# Shaping a nanobody against an RNA 2'-phosphotransferase

The binder covered a surface where a helix meets several loops, with phenylalanine and leucine side chains lying among lysines, arginines and histidines. This surface belongs to an RNA 2'-phosphotransferase from an unclassified Chloroflexota bacterium, and the sequence may represent one domain of the protein.

Target sequence: MENHETAQENTGLSPRLVKLSKFLSLLLYHRSARFPIPLDEEDYANLDQVLRILKGLPNFRWAGRGDVETVVNTQGRRRFEIDNEGIRIRALRGHETPDATED

Starting binder, a nanobody of 125 residues: QVQLVESGGGSVQAGGSLRLSCAASGYTFDINTMGWFRQAPGKEREGVAALEDVLDSTYYADSVKGRFTVSLDNAKNTVYLQMNSLKPEDTALYYCAAVKALILDPLSPGNYDYWGQGTQVTVSA

Predicted complex (target, then binder):
Amino acid sequence: MENHETAQENTGLSPRLVKLSKFLSLLLYHRSARFPIPLDEEDYANLDQVLRILKGLPNFRWAGRGDVETVVNTQGRRRFEIDNEGIRIRALRGHETPDATED
Amino acid sequence: QVQLVESGGGSVQAGGSLRLSCAASGYTFDINTMGWFRQAPGKEREGVAALEDVLDSTYYADSVKGRFTVSLDNAKNTVYLQMNSLKPEDTALYYCAAVKALILDPLSPGNYDYWGQGTQVTVSA
């Protein structure tokens, strides 16, 4: 249902990586009661825990650290941030607000 | 936000078929879980069928398994409920619902954020 709008905001990503981006948003920004993941005081989750969740899902077993990094770094609007140590990942504020047109 | 509009309801004889449609509009990116619910007069709203786009999963109430099929047309932002072998006990107001979440029970209405106004299905004996 939402692939067209997400793909538009994820220009430069393959369809598989678009779905990964959507899953990360569900996990880190929206509610994920099925896959609860602890967030620290800065809203970061542990990246290794995220990767372990992906490995347990048939649809995402292919996804590794490099794929997550590609999602984080390739989008026209940044939706995620990995910390300087490469250990934590978070969703950025404004997920539901259009990127360059918020003015 | 997100608006959901159901269509396709109506009256049909037992054994017949109907296809319900739920068109979504607005900010629909990140919607993942979509469900169909129904409510007969004097009864609580109950889950009928649901799907999760990101995980490619579908869910059905036991009472409709094998008769109903939920599907998604991403190009049209539309969720369908194909209802075959309809019975008088399927008579109800059918609602489409959606949420930007991976919820524990997609057939439970309590965690859905967006709801349509419903479409009536009436099945005659």
């Amino acid at each position: 249902m939402e692939n067209h709008e997400t793909a538009q905001e994820n220009t430069g990503l393959s369809p598989r990586l678009v779905k990964l981006s959507k899953f990360l948003s569900l996990l880190l920004y929206h509610r994920s009661a099925r896959f609860p993941i602890p967030l620290d005081e800065e809203d970061y989750a542990n990246l290794d825990q995220v990767l372990r969740i992906l490995k347990g899902l048939p649809n995402f077993r292919w996804a590794g650290r490099g794929d997550v990094e590609t999602v984080v770094n390739t989008q026209g609007r940044r939706r995620f941030e990995i910390d300087n140590e490469g250990i934590r990942i978070r969703a950025l504020r404004g997920h539901e607000t259009p990127d360059a047109t918020e003015d | 936000q997100v608006q959901l509009v159901e269509s396709g309801g109506g009256s049909v004889q037992a054994g017949g078929s109907l296809r319900l449609s739920c068109a979504a509009s607005g900010y629909t990116f990140d919607i993942n879980t979509m469900g169909w619910f129904r409510q007969a007069p004097g009864k609580e709203r109950e889950g009928v069928a649901a799907l999760e786009d990101v995980l490619d999963s579908t869910y059905y109430a036991d009472s409709v398994k094998g008769r109903f099929t939920v599907s998604l047309d991403n190009a049209k932002n539309t969720v369908y409920l194909q209802m075959n072998s309809l019975k008088p006990e399927d008579t109800a107001l059918y609602y489409c619902a959606a949420v930007k979440a991976l919820i524990l029970d997609p057939l439970s209405p309590g965690n859905y954020d967006y709801w349509g106004q419903g479409t009536q299905v009436t099945v005659s004996a």

Every structure and every effect on binding described here was computed rather than measured. Numbering runs sequentially along each chain, not by an antibody scheme. Target residues are always labelled as such; all others belong to the binder, whose variable loops are CDR1, CDR2 and CDR3. Each mutant was made from the running best, initially the starting binder.

## 1. Ala101 to Glu and Leu102 to Asp

Under these CDR3 mutations, predicted binding was worse, and the starting binder stayed. Leu102 had rested against target Phe23, Leu26 and Phe35. Asp102 left the aromatic rings, forming a hydrogen bond to target Ser32 and a salt bridge to target Arg34, while Glu101 only grazed target Leu26. The binder shifted. The new polar bonds probably could not repay the lost hydrophobic packing, although neither mutation was tested alone.

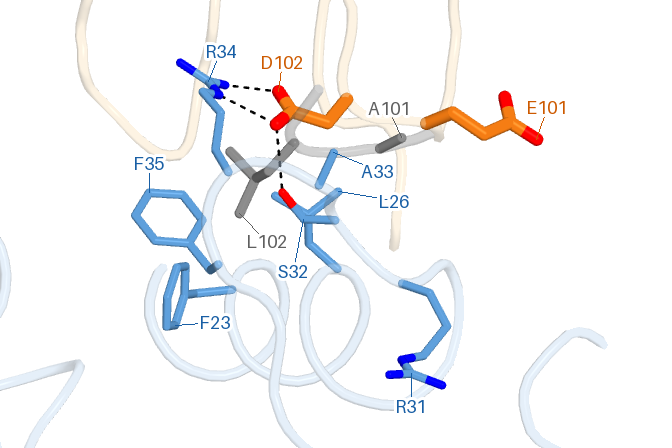
Leu102 to Asp and Ala101 to Glu near target Phe23, Leu26, Arg34 and Phe35, with old side chains gray, new ones orange and target residues blue. Each close-up shows one of several predicted models, with close polar atoms joined by dashes; the discussion ignores those that don't recur across predictions.

## 2. Lys100 to His and Leu104 to Tyr

This CDR3 variant was predicted to bind worse and was dropped. His100 kept the contact with target His30 but lost the salt bridge to target Glu96, as suits a shorter, mostly neutral side chain. Leu104 had lain against target Ala33 and Arg34, whereas tyrosine merely brushed the arginine. The binder moved, and Leu102 lost its backbone hydrogen bonds to that same target loop.

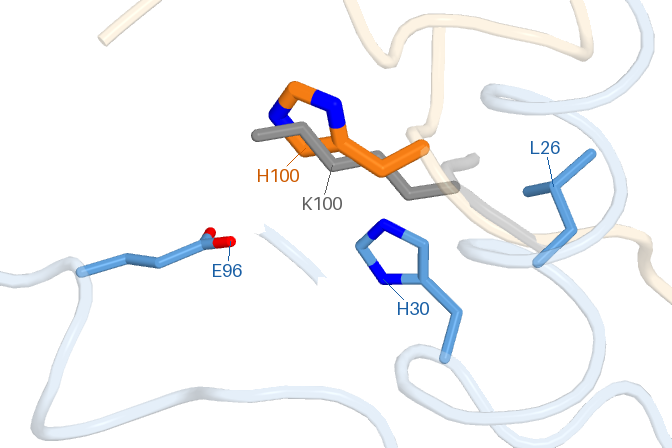
Lys100 to His beside target Leu26, His30 and Glu96.

## 3. Thr28 to Glu and Asp30 to Glu

The complex bearing these CDR1 mutations was predicted to be about as tight as the running best, which was retained. Position 28 had no stable partner before or after. Asp30 had engaged target His30 and Arg79, while the longer Glu30 touched target Thr97 instead. The binder settled differently, apparently into a comparable arrangement.

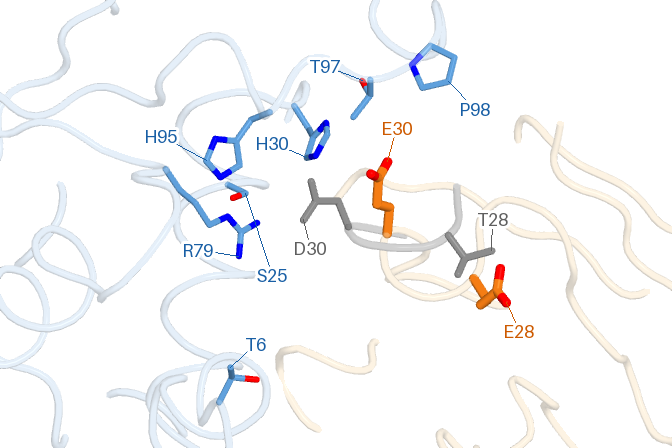
Asp30 to Glu and Thr28 to Glu near target His30, Arg79 and Thr97.

## 4. Asp56 to Ser

Computed affinity was maintained following this CDR2 mutation, which was not adopted. A salt bridge to target Lys19 gave way to a hydrogen bond to target Asn59, so one polar contact may have compensated for the other.

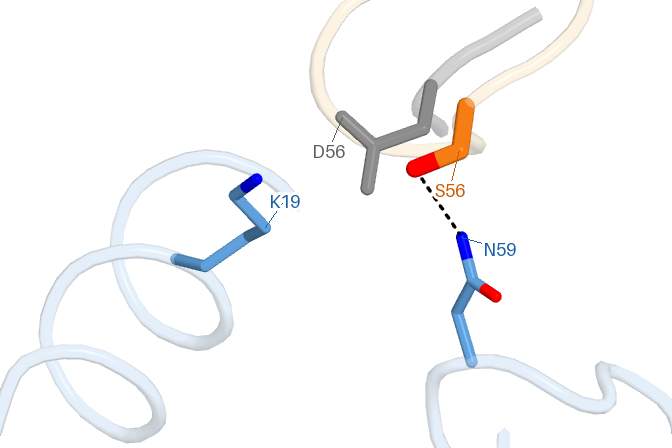
Asp56 to Ser with target Lys19 and Asn59.

## 5. Leu102 to Ile

Compared with the running best, this mutant showed no clear change in predicted affinity, and leucine stayed. Isoleucine preserved the contacts with target Phe23, Leu26 and Phe35, and its backbone still bonded to the neighbouring target loop. Together with mutant 1, this suggests that hydrophobic character mattered more here than exact branching.

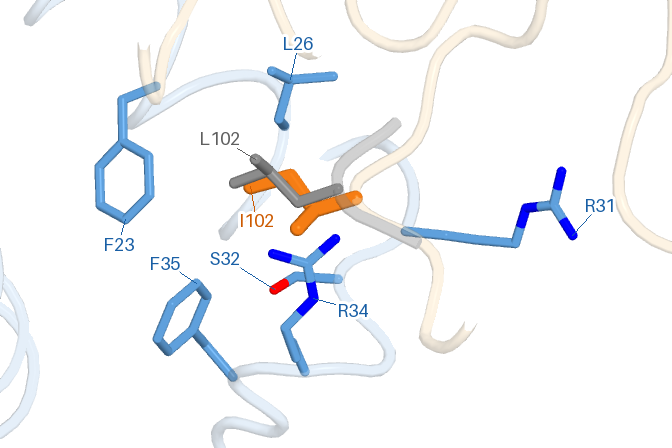
Leu102 to Ile among target Phe23, Leu26 and Phe35.

## 6. Asn32 to Arg and Ile103 to Glu

With these mutations, modelled binding weakened sharply, and both were discarded. Asn32 in CDR1 had touched target Leu26, and the backbone of Ile103 in CDR3 had bonded to target Arg34. The mutant could not be placed reliably, so its contacts are unknown. A long, charged arginine may fit poorly beside a hydrophobic leucine, but the glutamate could also be responsible.

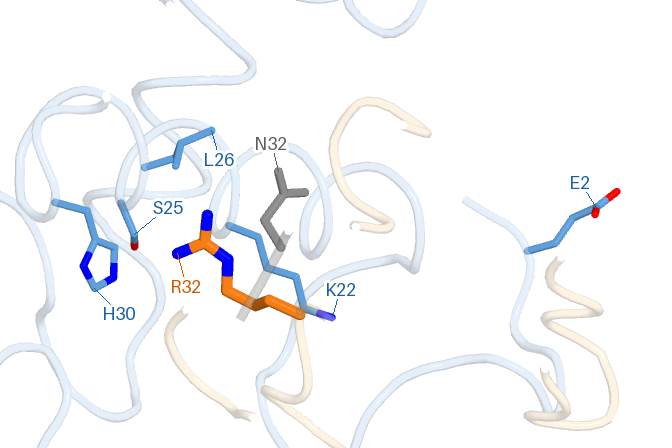
Asn32 to Arg near target Lys22, Ser25, Leu26 and His30.

## 7. Leu55 to Asn and Asp113 to Thr

Under this pair, predicted binding was far worse, and the running best stood. Leu55 in CDR2 had leaned on target Phe60, while Asp113 in CDR3 had no regular partner. No trustworthy complex emerged. Replacing a hydrophobic contact with a polar amide is a plausible cause, though it was not isolated.

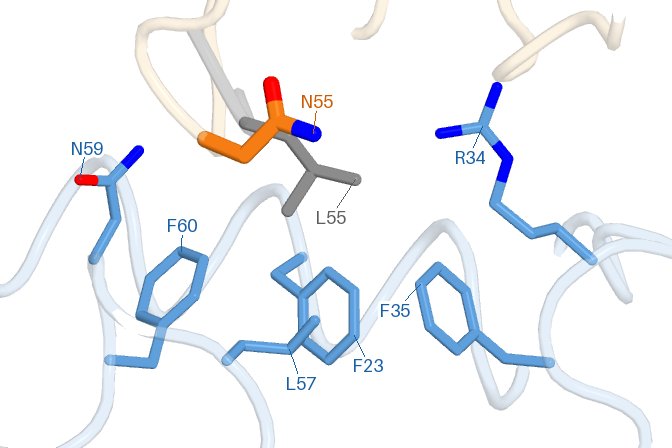
Leu55 to Asn near target Phe35, Leu57, Asn59 and Phe60.

## 8. Asp53 to Glu

This CDR2 variant was a keeper: predicted to bind better, it became the running best. Asp53 had paired with target Lys19, whereas Glu53 formed a salt bridge with target Lys22, a helical turn away. The charge was unchanged, so the extra reach probably mattered. Elsewhere, the Lys100 backbone gained a hydrogen bond to target Arg31, while CDR1 gave up contacts with target His30 and Arg79.

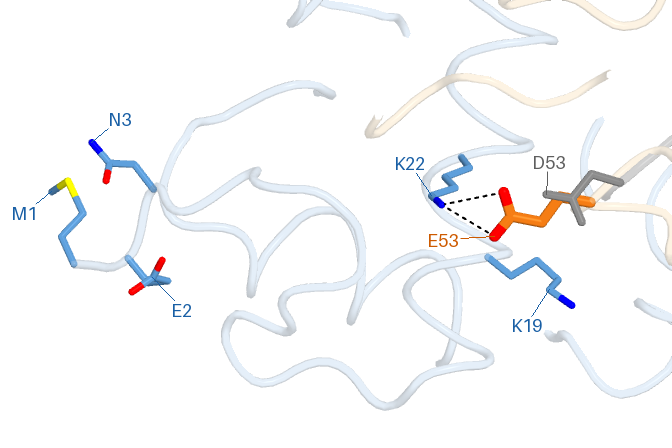
Asp53 to Glu with target Met1, Lys19 and Lys22.

## 9. Phe29 to Gln and Leu104 to Asn

The complex with these mutations was predicted to be tighter still, and both were carried forward. Phe29 in CDR1 had by now settled against target Thr6, Ala7, Val18 and Lys22; glutamine kept only the backbone hydrogen bond to that lysine. Asn104 touched target Ala33 as leucine had. Meanwhile, Asp30 recovered its contacts with target His30 and Arg79. That recovery may have outweighed the hydrogen bonds lost elsewhere, but neither mutation can take sole credit.

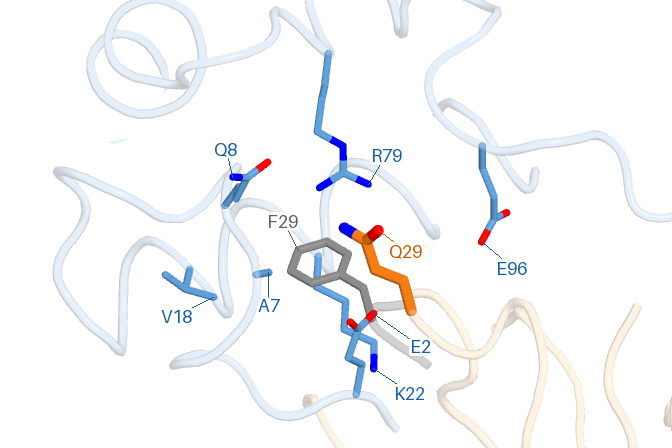
Phe29 to Gln near target Ala7, Val18, Lys22 and Arg79.

## 10. Thr33 to Ser and Glu52 to Asp

Predicted affinity increased following these mutations, giving a new running best. Position 33 in CDR1 made no lasting target contact in either form, and shortening residue 52 in CDR2 removed a salt bridge to target Arg34. The benefit was therefore probably indirect. Although some other contacts disappeared, Val54 gained packing against target Phe23 and a backbone hydrogen bond to target Asn59, and the Leu102 backbone bonded to that of target Arg31.

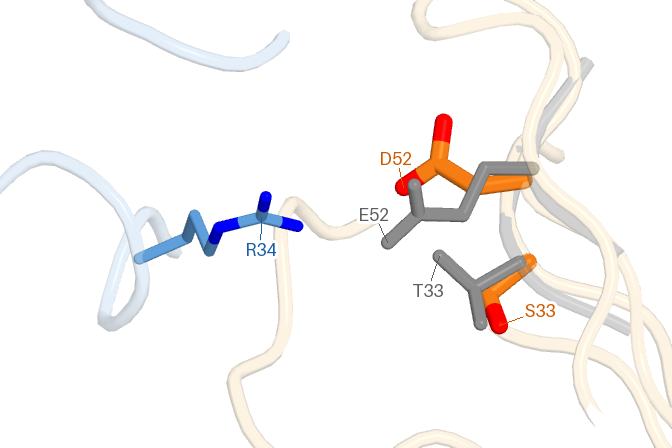
Glu52 to Asp and Thr33 to Ser with target Arg34.

## 11. Ile31 to Phe

Against the running best, this CDR1 mutant showed a large loss of predicted affinity and was rejected. Ile31 had held target Met1 through packing and backbone pairing, and its backbone had also bonded to target Lys22. The mutant had no dependable placement. Perhaps the bulky ring could not be accommodated without distorting the loop.

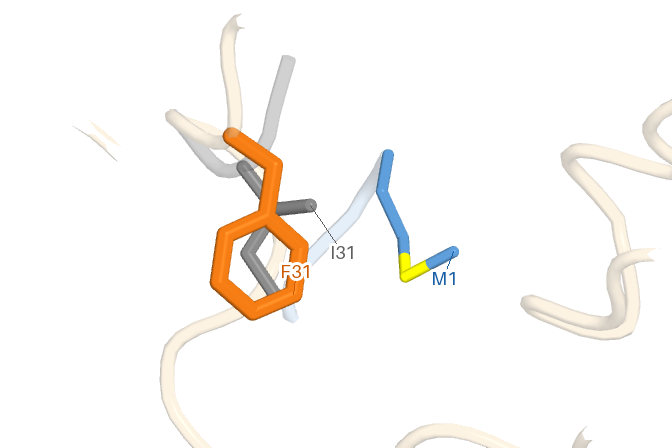
Ile31 to Phe, laid onto the earlier design's pose, beside target Met1.

## 12. Met34 to Ile and Pro106 to Ala

With this pair, modelled binding held steady, and neither mutation was kept. Residue 34 in CDR1 lost its contact with target Met1, and residue 106 in CDR3 remained without a partner. Leu55 gained packing against target Phe23 as Lys100 lost packing against target Glu96, possibly an even trade.

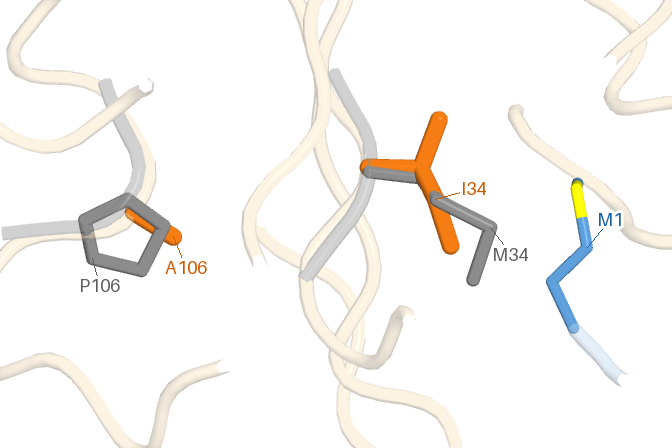
Met34 to Ile and Pro106 to Ala with target Met1.

## 13. Met34 to Ile and Ser108 to Asn

Under these mutations, predicted binding was essentially unaffected, so the running best remained. Again residue 34 let go of target Met1 and Leu55 reached target Phe23. Neither serine nor asparagine at position 108 in CDR3 engaged the target consistently.

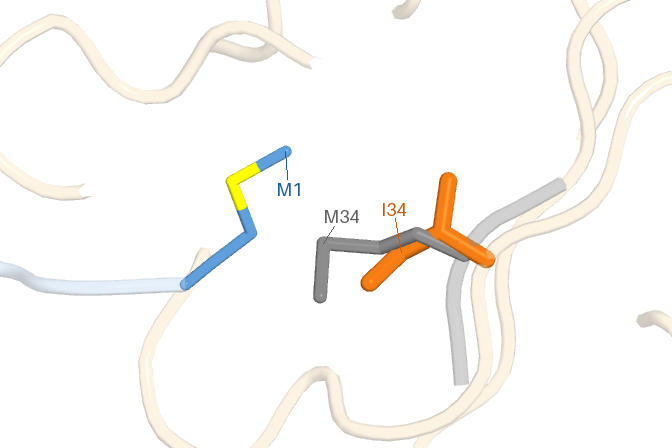
Met34 to Ile beside target Met1.

## 14. Leu55 to Tyr and Asp56 to Ser

This CDR2 variant was expected to bind far worse and was dropped. Leu55 had been nestled among target Arg34, Phe35 and Leu57, and Asp56 had paired with target Lys19. No reliable arrangement was found for the mutant. Because Asp56 to Ser alone was tolerated in mutant 4, albeit in an earlier design, suspicion falls on the larger, more polar tyrosine.

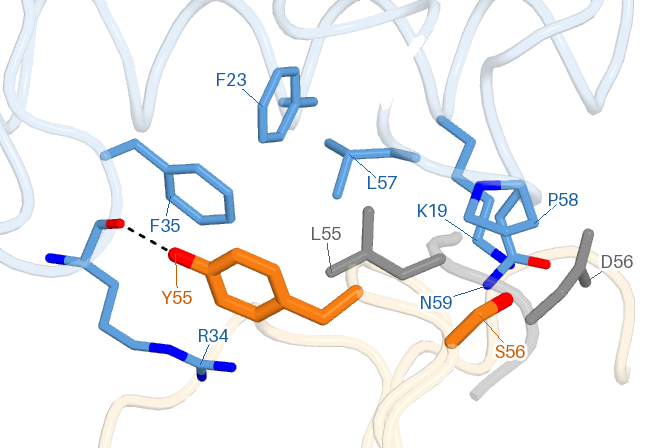
Leu55 to Tyr and Asp56 to Ser near target Lys19, Arg34, Phe35 and Leu57.

## 15. Asn32 to Ile and Asp56 to Glu

The complex bearing this pair was predicted to be much looser, and the mutant was set aside. Asn32 had contacted target Leu26 and Asp56 target Lys19, but the new geometry was too uncertain to read. Glutamate preserves the charge at position 56, and mutant 6 also altered Asn32, so position 32 may need a small polar residue. No single mutation tested this.

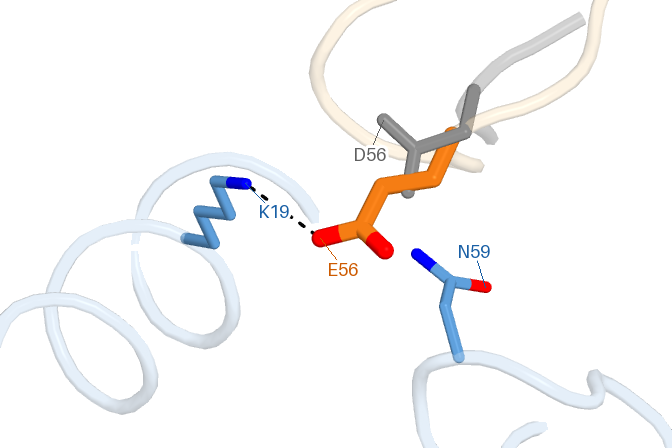
Asp56 to Glu with target Lys19 and Asn59.

## 16. Met34 to Ile

Computed affinity was maintained with this mutation alone, and methionine was retained. The contact with target Met1 vanished, as did the packing of Lys100 against target Glu96. Consistent with mutant 12, these contacts seemed to contribute little.

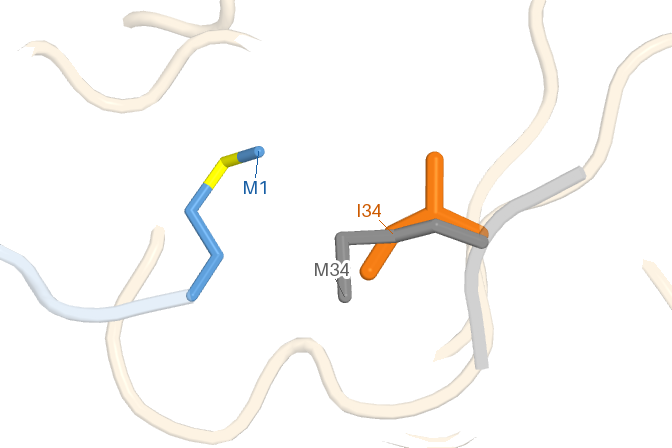
Met34 to Ile next to target Met1.

## 17. Gln29 to Phe and Ile103 to Pro

Relative to the running best, this mutant showed a large loss of predicted affinity and was discarded. Gln29 had hydrogen-bonded to target Thr6; phenylalanine instead bonded through its backbone to target Lys22. Ile103 had only skimmed target Arg34, which now bonded to the Pro103 backbone, Asp52 and Asn104. However, the binder shifted, and Asp30 lost its hold on target Ser25 and His30. This mirrors mutant 9 and hints that Phe29 disturbs its neighbour, though proline may also have strained CDR3.

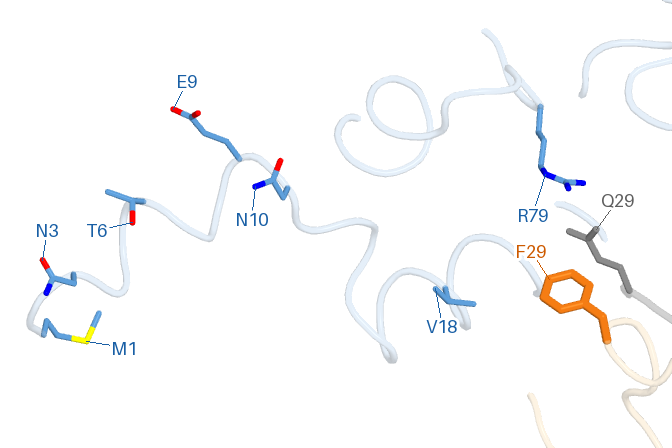
Gln29 to Phe near target Thr6, Val18 and Arg79.

## 18. Pro106 to Ala

With this mutation alone, predicted binding held steady, and proline stayed. Neither side chain made a stable target contact, and the rigidity of proline was apparently dispensable here.

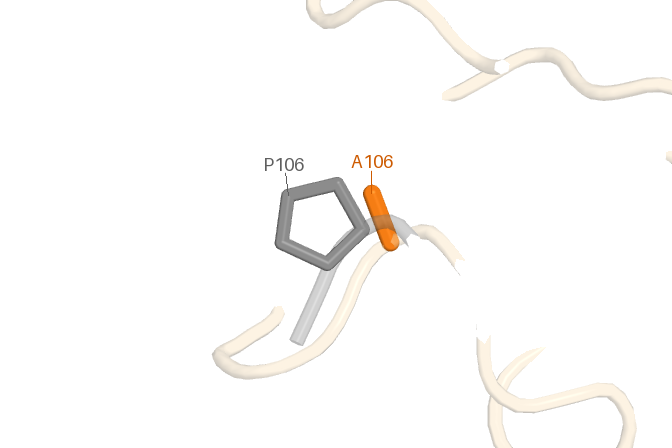
Pro106 to Ala, with no target residue near enough to draw.

## 19. Leu55 to Tyr and Asn104 to Thr

Under these mutations, predicted binding was far worse, and neither was adopted. Leu55 had sat against target Arg34, Phe35 and Leu57, while Asn104 had bonded to the backbone of target Ala33. The mutant yielded no credible complex. Tyrosine at position 55, shared with mutant 14, is the likelier cause, although threonine may have contributed.

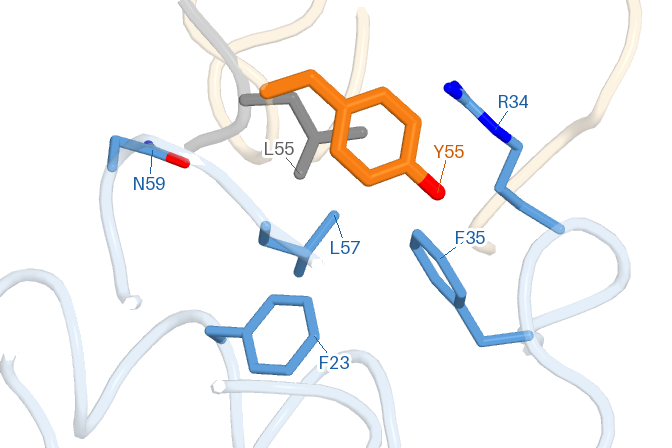
Leu55 to Tyr, laid onto the earlier design's pose, near target Arg34, Phe35 and Leu57.

## What this target wants from a binder

The best design overall was mutant 10, predicted to bind far better than the start. It carried Phe29 to Gln, Thr33 to Ser, Glu52 to Asp, Asp53 to Glu and Leu104 to Asn.

Final sequence: QVQLVESGGGSVQAGGSLRLSCAASGYTQDINSMGWFRQAPGKEREGVAALDEVLDSTYYADSVKGRFTVSLDNAKNTVYLQMNSLKPEDTALYYCAAVKALINDPLSPGNYDYWGQGTQVTVSA

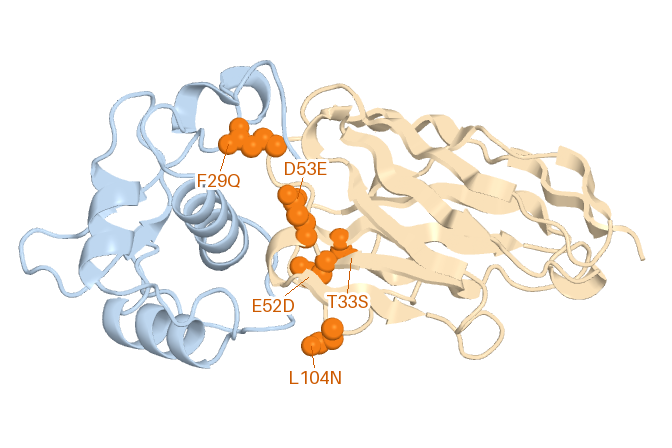
The final complex, with the target pale blue, the binder pale orange and side chains that differ from the start as orange spheres.

The predictions favor an aliphatic centre. Val54, which was never varied, and Leu102 covered target Phe23 and Leu26, while Leu55 met target Phe35 and Leu57. Isoleucine also served at position 102, where the backbone paired with the target loop from Arg31 to Arg34.

Around that centre, they favor polar side chains of suitable reach, most clearly Glu53 facing target Lys22. Asp30 engaged target His30 and Arg79, and Lys100 paired with target Glu96. Gln29 with Asn104, and Ser33 with Asp52, were favored as pairs. Positions 34, 106 and 108 tolerated the changes tried, and position 56 accepted serine in the starting binder.

The predictions argue against phenylalanine at position 31. Less certainly, since the evidence came from paired mutations, they disfavor tyrosine or asparagine at 55, an acid at 102, and replacing Asn32 or Ile103. Salt bridges alone were a poor guide: new ones to target Arg34 appeared in mutants predicted to bind worse, and the best design gave one up.